# Mutating a nanobody against a Clostridiales dUTP diphosphatase

Target, dUTP diphosphatase from a Clostridiales bacterium: MIERKKLLIKKVYPNATIPEYATAGAAALDLRYCGDKNITLAVGEIKSIPTGIAVAVPEGTVAVVCARSGLAFKRGITLTNGIGIIDPDYRGEIFVGLKNHGSALFTVHPGDRIAQMLLIPIYAVDLIETDDIGETERGDRGFGSTGLK

Starting nanobody, numbered sequentially: QVQLVESGGGSVQAGGSLRLSCAASGSISSLNAMAWFRQAPGKGREGVAVIVGNKYYGDAVKGRFTISQDNAKNTLYLQMNSLKPEDTAMYYCAATNGVFLFNGPFSSDQYDYWGQGTQVTVSS

In silico complex, binder last:
């Protein structure tokens, strides 16, 4: 059972859609394009896509905006920044920067799902600089240290 | 490279109307955003209106100004109605191919191309 948290949300543009989970088991809310005209991305183009919403991310958490798997895998549409980070003190409209890495023109229609957003608990850190971070069985070895060669 | 040239400025009495135009040298349909900014003497540049999928307006001009664009003519417009002396400023057309990640559409730092400006003077 996924723990529930309140996330305050408001429309900053009249035609905005309040996000919903696509299925009962979905990990993230679908974000939708808020606008009245199509936005077209040629191959290699980057566009800011307005969502018409703003959120108040609870302290101790962050909202993360990610690409939709279907758009990424089938159309090559990704976020320009990899993922979007929405800090607890940000109150502006959420814009999604899309890039067309695909091979064909891609069109965003009003109301289309363009990204997804999830809330993640976080820790702030007090960094402690040291020359010695200790050792583990893994040590400083990266991927594949115990696997295939 | 995009070149932007504003026109339509002038002097008008309070309550009057003006329509600003911004002619672009390249196709505006390929730009991510276009905007009008203004700068009164001794003040910083202030966002007036922006098109980035939607139309956005500064609080001081909501309900009085309308931004629009005509892709066929490569022209951005600002219809200014019910003008006030406080609207007196140099008005600039701006555009960018970049995306708005953190600062929103009214941050002048996010715009790459700027016109030379057109003066609007509103007398009381």
């Amino acid at each position: 059972m996924i723990e529930r948290k309140k996330l305050l949300i408001k429309k900053v543009y009249p035609n905005a859609t309040i996000p919903e989970y696509a299925t009962a088991g979905a990990a993230a809310l679908d974000l939708r394009y808020c606008g009245d005209k199509n936005i077209t991305l040629a191959v290699g183009e980057i566009k800011s896509i307005p969502t018409g919403i703003a959120v108040a991310v609870p302290e101790g958490t962050v909202a993360v905006v990610c690409a939709r798997s279907g758009l990424a895998f089938k159309r090559g549409i990704t976020l320009t920044n990899g993922i979007g980070i929405i800090d607890p003190d940000y109150r502006g409209e959420i814009f999604v920067g899309l890039k067309n890495h695909g091979s064909a023109l891609f069109t965003v229609h009003p109301g289309d799902r363009i990204a997804q957003m999830l809330l993640i608990p976080i820790y702030a850190v007090d960094l402690i600089e040291t020359d010695d971070i200790g050792e583990t069985e893994r040590g400083d070895r990266g991927f594949g240290s115990t696997g295939l060669k | 490279q995009v070149q932007l040239v504003e026109s339509g400025g002038g002097s008008v009495q309070a309550g009057g109307s003006l329509r600003l135009s911004c002619a672009a040298s390249g196709s505006i349909s390929s730009l991510n955003a276009m905007a009008w900014f203004r700068q009164a003497p001794g003040k910083g540049r202030e966002g007036v209106a922006v098109i980035v999928g939607n139309k956005y307006y500064g609080d001081a001009v909501k309900g009085r100004f309308t931004i629009s664009q005509d892709n066929a003519k490569n022209t951005l417009y600002l219809q200014m109605n019910s003008l006030k002396p406080e609207d007196t400023a140099m008005y600039y057309c701006a555009a960018t191919n970049g995306v708005f990640l953190f600062n929103g559409p009214f941050s002048s730092d996010q715009y790459d191309y700027w016109g030379q400006g057109t003066q609007v003077t509103v007398s009381s």

Every structure and effect described here is a prediction, and none rests on a binding measurement.

## The CDR loops around target Ser48 and Phe95

The variant N32D+V52L+L101Y is computed to be unfavorable relative to the starting design, our template. In the template, binder Asn32 hydrogen-bonds to target Ser48, Val52 rests against target Phe95, and Leu101 grazes target Asn81. The variant has no reliable pose to show which mutation is responsible.

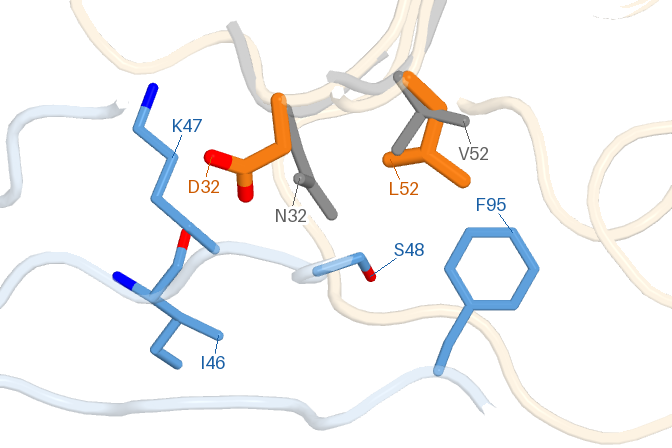
N32D and V52L overlaid on the template's pose near target Lys47, Ser48 and Phe95, with old side chains gray, new ones orange and target residues blue. Dashes in these pictures mark polar contacts in a single prediction; the description keeps to bonds found in a majority of the models.

For L31I+V52E+Y56M, the predicted effect is strongly negative. Binder Leu31 normally makes a backbone hydrogen bond to target Lys47, while Tyr56 bonds to target Glu93 and lies against Phe95. The new placement is uncertain, but methionine lacks tyrosine's hydroxyl, and Glu52 would bring charge to a hydrophobic contact.

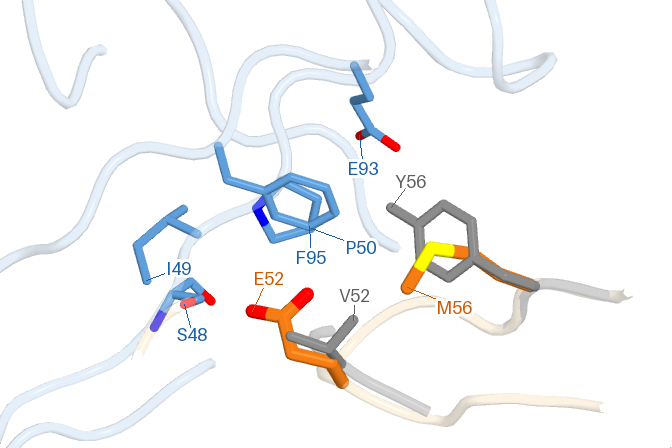
Y56M and V52E overlaid on the template's pose near target Glu93 and Phe95.

V52F+F100Y+L101Y is computed to be unfavorable and yields no trustworthy pose. Binder Phe100 bonds to target Ser48 through its backbone, which tyrosine could also do. A ring at position 52 may crowd target Phe95, though its effect is not isolated.

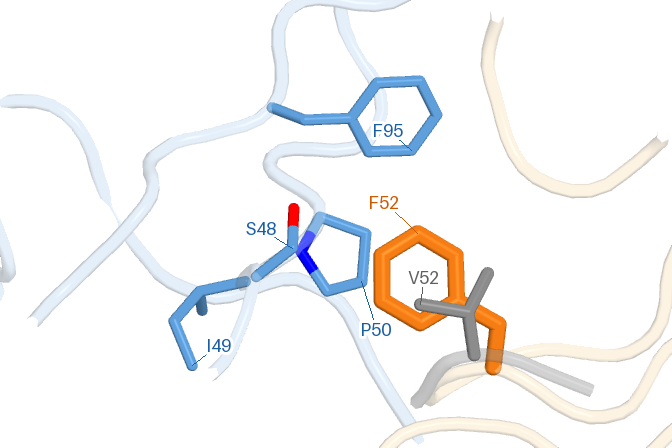
V52F beside target Ser48, Pro50 and Phe95.

N32D+V99I+L101I comes out neutral. Binder Asp32, similar in shape to asparagine, keeps the bonds to target Ser48. Ile101 reaches target Phe95, while Ile99 loses valine's contact with target Gly97, so gain and loss may cancel.

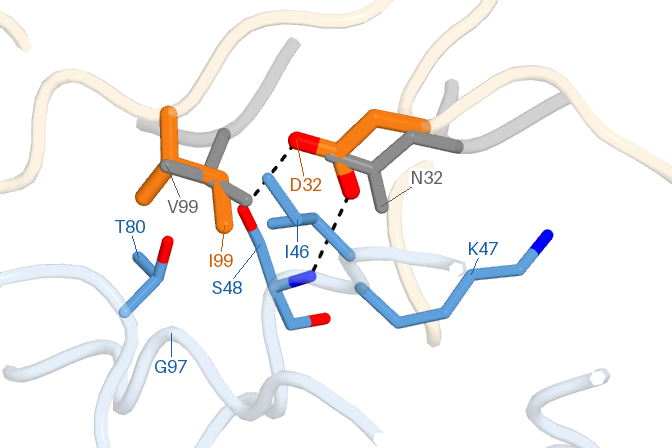
N32D and V99I near target Lys47, Ser48 and Gly97.

The predicted effect of N32G+G53R+F100E is strongly negative, with no dependable pose. Glycine removes the binder side chain that engages target Lys47 and Ser48, and glutamate replaces a hydrophobic ring with a charge. Arg53 may also be too large where glycine skims target Tyr33, Ile39 and Pro50.

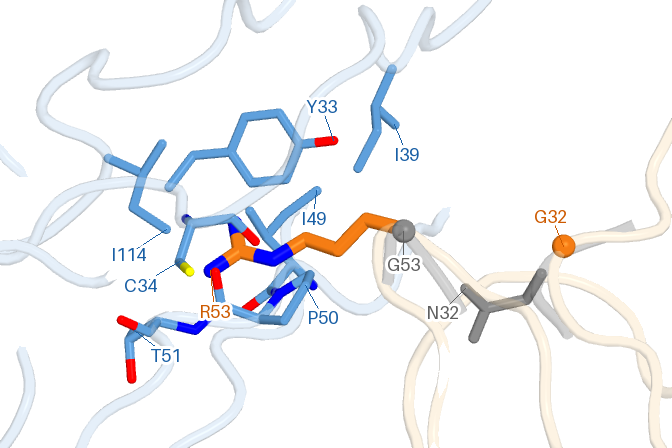
N32G and G53R overlaid on the template's pose near target Tyr33, Ile39 and Pro50.

## The edges of the interface

N54R+G98R+S108A makes little predicted difference. Binder Arg54 keeps asparagine's contacts with target Tyr13 and Cys34, and adds packing on Pro50 and a salt bridge to Glu93. Arg98 and Ala108 find no lasting partner. Elsewhere, new backbone bonds form to target Tyr33 and Ser48, but binder Leu31 and Asn32 lose bonds to Lys47 and Ser48, perhaps offsetting the gains.

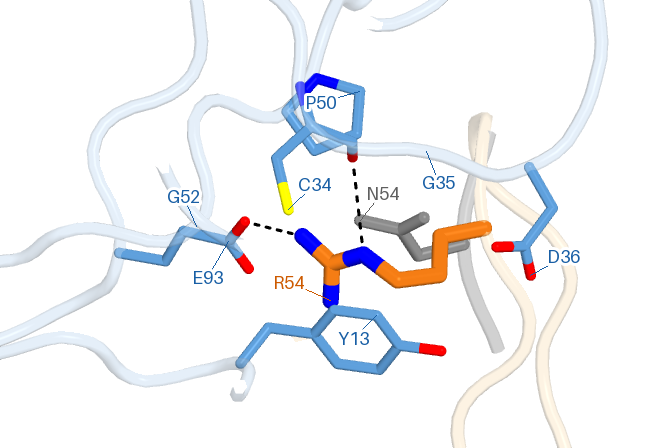
N54R among target Tyr13, Cys34, Pro50 and Glu93.

N103G alone is computed to be neutral. Binder Asn103 has no stable contact to lose, and glycine only brushes target Tyr90.

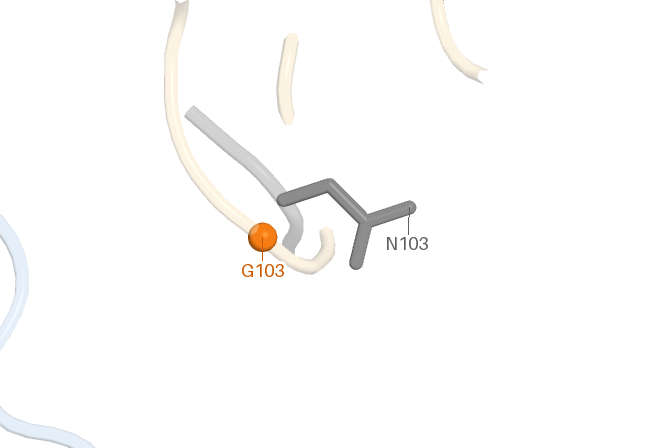
N103G, with no target residue close enough to draw.

With S29Y+S30I+F102T, the predicted effect is negative. Binder Ser29 makes a backbone bond to target Lys47, Ser30 lies lightly against Glu45 and Lys47, and Phe102 grazes Ile85 and Tyr90. Bulkier residues may disturb CDR1, but the variant's pose is too uncertain to tell.

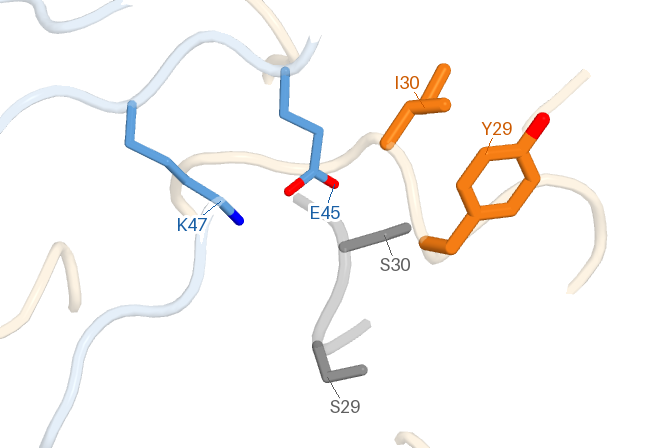
S29Y and S30I overlaid on the template's pose near target Glu45 and Lys47.

L31E is computed to be unfavorable, and the binder no longer docks convincingly. Glutamate might seem a natural partner for target Lys47, but binder Leu31 bonds to that residue through its backbone. The hydrophobic side chain may help hold the loop in position.

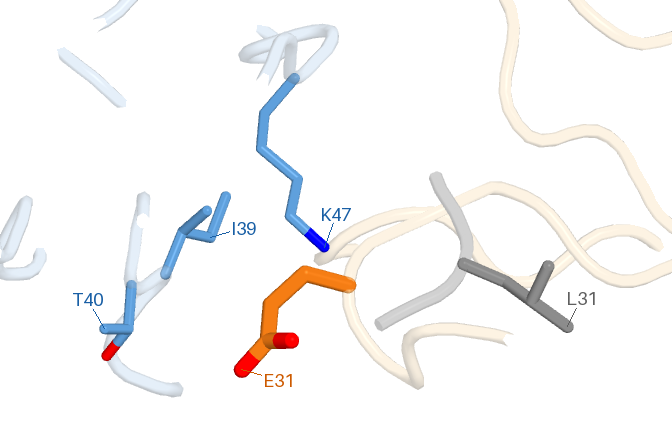
L31E overlaid on the template's pose near target Ile39 and Lys47.

V52F+G53M+N54R has a negative predicted effect and no reliable pose. It enlarges consecutive binder residues facing target Phe95, Pro50 and Tyr13. Since Arg54 is accommodated in an earlier variant, crowding at 52 or 53 is the likelier cause.

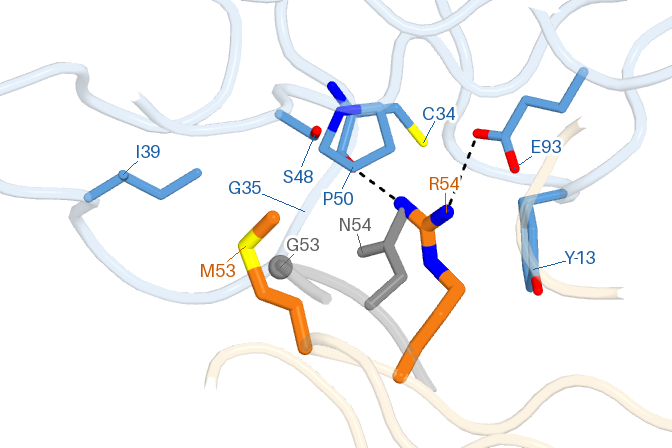
N54R and G53M near target Tyr13, Pro50 and Glu93.

## CDR3 and target Ile46 and Tyr90

N32D+G98Y+L101Y is computed to be favorable and becomes the template. Binder Asp32 preserves the bonds to target Ser48, and Tyr98 packs against target Ile46, which glycine did not reach. Tyr101 trades a glancing contact with target Asn81 for packing on Phe95 and a backbone bond to Tyr90. The rings plausibly help by covering hydrophobic surface, although L101Y also appears in unfavorable variants, so context matters.

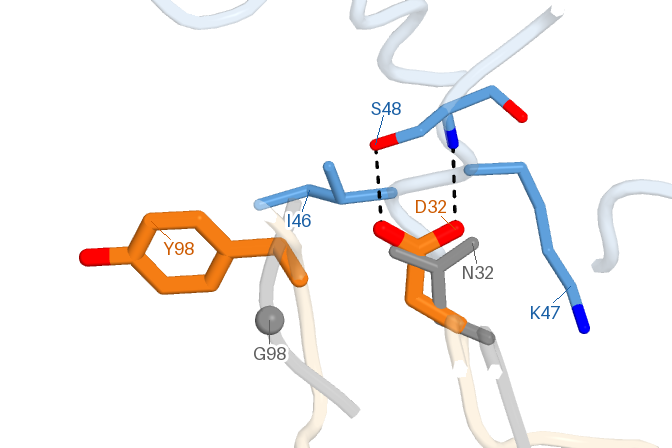
N32D and G98Y beside target Ile46, Lys47 and Ser48.

For L31F+V52L+F102Q, the predicted effect is positive, and all three mutations are carried forward. Binder Phe31 retains the backbone bond to target Lys47, while Leu52 spans target Ser48 and Phe95. Where Phe102 only grazed target Tyr90, Gln102 packs against it and bonds to the backbone of Ile85 and Asp87, a role that suits an amide. Neighboring Tyr101 also settles against target Tyr90, Glu93 and Ile94. No single mutation can take the credit.

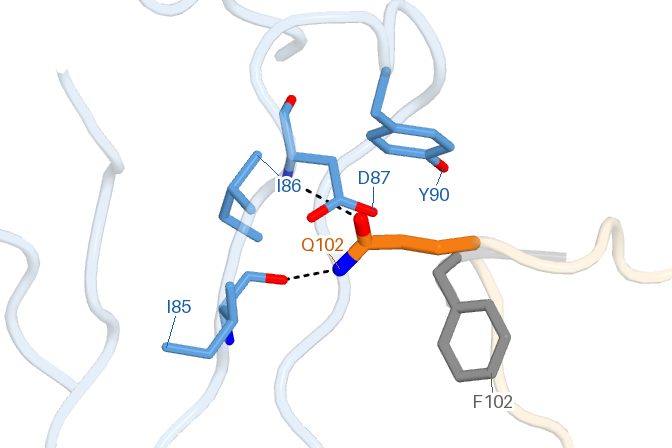
F102Q beside target Ile85, Asp87 and Tyr90.

## CDR2 near target Tyr13, and the flanks of CDR3

N54R+N97H+N103G is computed to be strongly unfavorable. Binder Arg54 gains the salt bridge to target Glu93, His97 grazes target Ile46 as asparagine did, and Gly103 makes no lasting contact. However, binder Lys55 and Tyr56 let go of target Tyr13, and Tyr101 of Glu93. These losses may contribute, but do not clearly explain so large a drop.

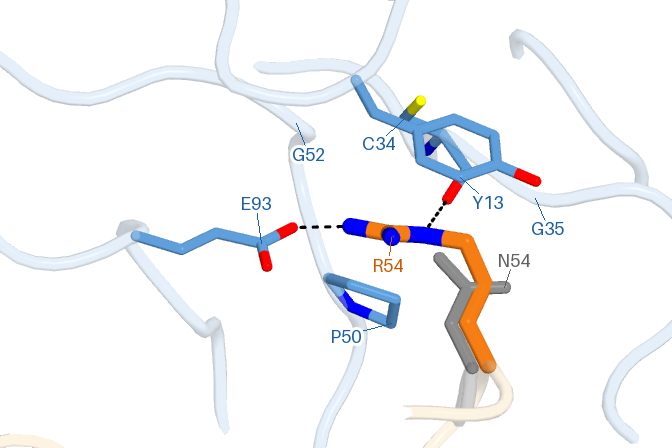
N54R near target Tyr13, Gly35, Pro50 and Glu93.

The predicted effect of N54R+K55R+N97H is positive, making it the new template. Binder Arg54 again pairs with target Glu93 and adds packing on Gly35, while His97 stays marginal. Yet Arg55 lacks lysine's backbone bond to target Tyr13 and sits near the like-charged Lys37, and Tyr56 again leaves Tyr13. This variant differs from the previous one only in having Arg55 and keeping Asn103, and the contacts do not explain the reversal.

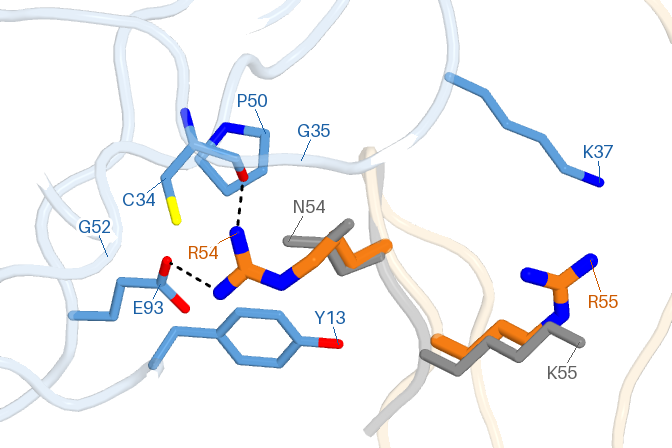
N54R and K55R near target Tyr13, Lys37 and Glu93.

P105I is computed to be favorable and joins the template. Binder Pro105 has no stable target contact by this stage, and neither does isoleucine. Instead, binder Tyr101 gains a bond to the backbone of target Phe95, while Ser30 slips off target Glu45. Replacing the rigid proline may let CDR3 settle differently.

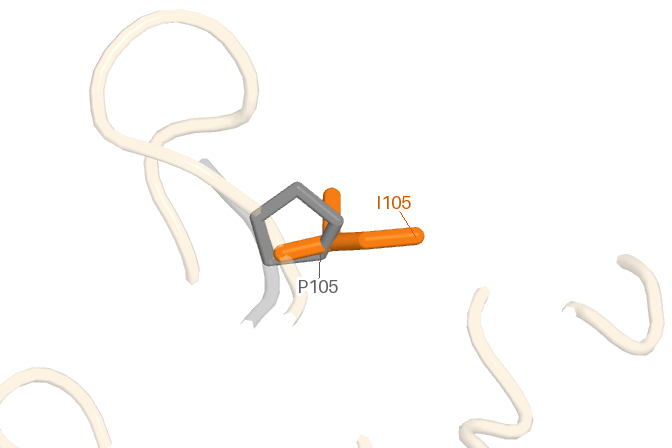
P105I, with no target residue close enough to draw.

## CDR2 against target Pro50

G53V has a strongly negative predicted effect, leaving no credible pose. Binder Gly53 lies close to target Tyr33, Ile39, Ser48 and Pro50. This single mutation suggests that there is little room for a side chain, or that the loop needs glycine's backbone freedom.

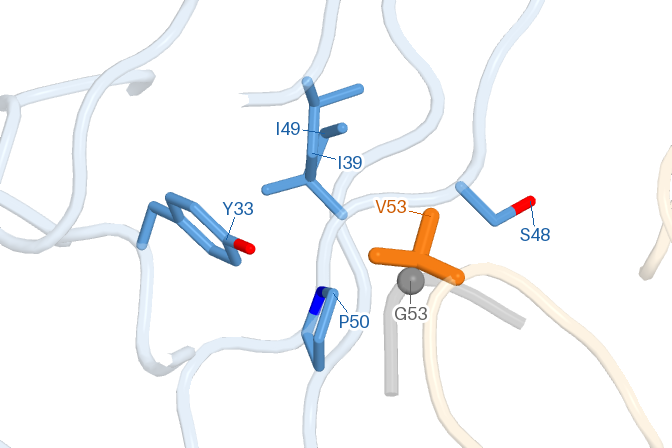
G53V near target Tyr33, Ile39, Ser48 and Pro50.

G53S+R54Y+Y56V is computed to be strongly unfavorable, also without a dependable pose. Besides replacing Gly53, it removes the binder's Arg54 charge and Tyr56 hydroxyl, both of which engage target Glu93. Any of these could contribute.

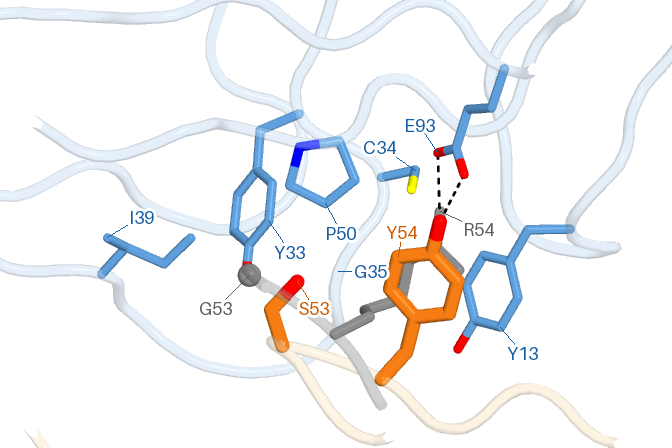
R54Y and G53S near target Tyr13, Tyr33, Pro50 and Glu93.

## What the target wants

The best design carries L31F+N32D+V52L+N54R+K55R+N97H+G98Y+L101Y+F102Q+P105I. It is computed to be far more favorable than the start, with a confidently modelled interface.

Its sequence: QVQLVESGGGSVQAGGSLRLSCAASGSISSFDAMAWFRQAPGKGREGVAVILGRRYYGDAVKGRFTISQDNAKNTLYLQMNSLKPEDTAMYYCAATHYVFYQNGIFSSDQYDYWGQGTQVTVSS

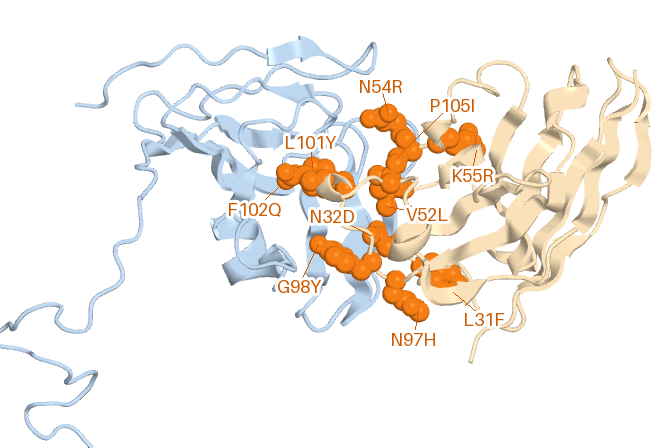
The final complex, with the target pale blue, the binder pale orange and the mutated side chains as orange spheres.

In CDR1, the predictions favor backbone bonds from binder positions 29 and 31 to target Lys47, a hydrophobic side chain at 31, and aspartate or asparagine at 32 to bond with target Ser48.

In CDR2, they favor valine or leucine at 52 against target Phe95, glycine at 53, and Tyr56 against target Glu93 and Phe95. Arg54 supplies a salt bridge to Glu93, though its variants fare well only in some combinations.

In CDR3, the favored combination puts Tyr98 on target Ile46 and Thr80, Tyr101 on Tyr90, Ile94 and Phe95, and a polar Gln102 against the backbone of Ile85 and Asp87. Isoleucine is preferred to proline at 105, apparently for an indirect reason.

The predictions argue most directly against glutamate at 31 and valine at 53. Other substitutions at 53, phenylalanine or glutamate at 52, and replacements for Tyr56 also look risky, though these occur only alongside other mutations.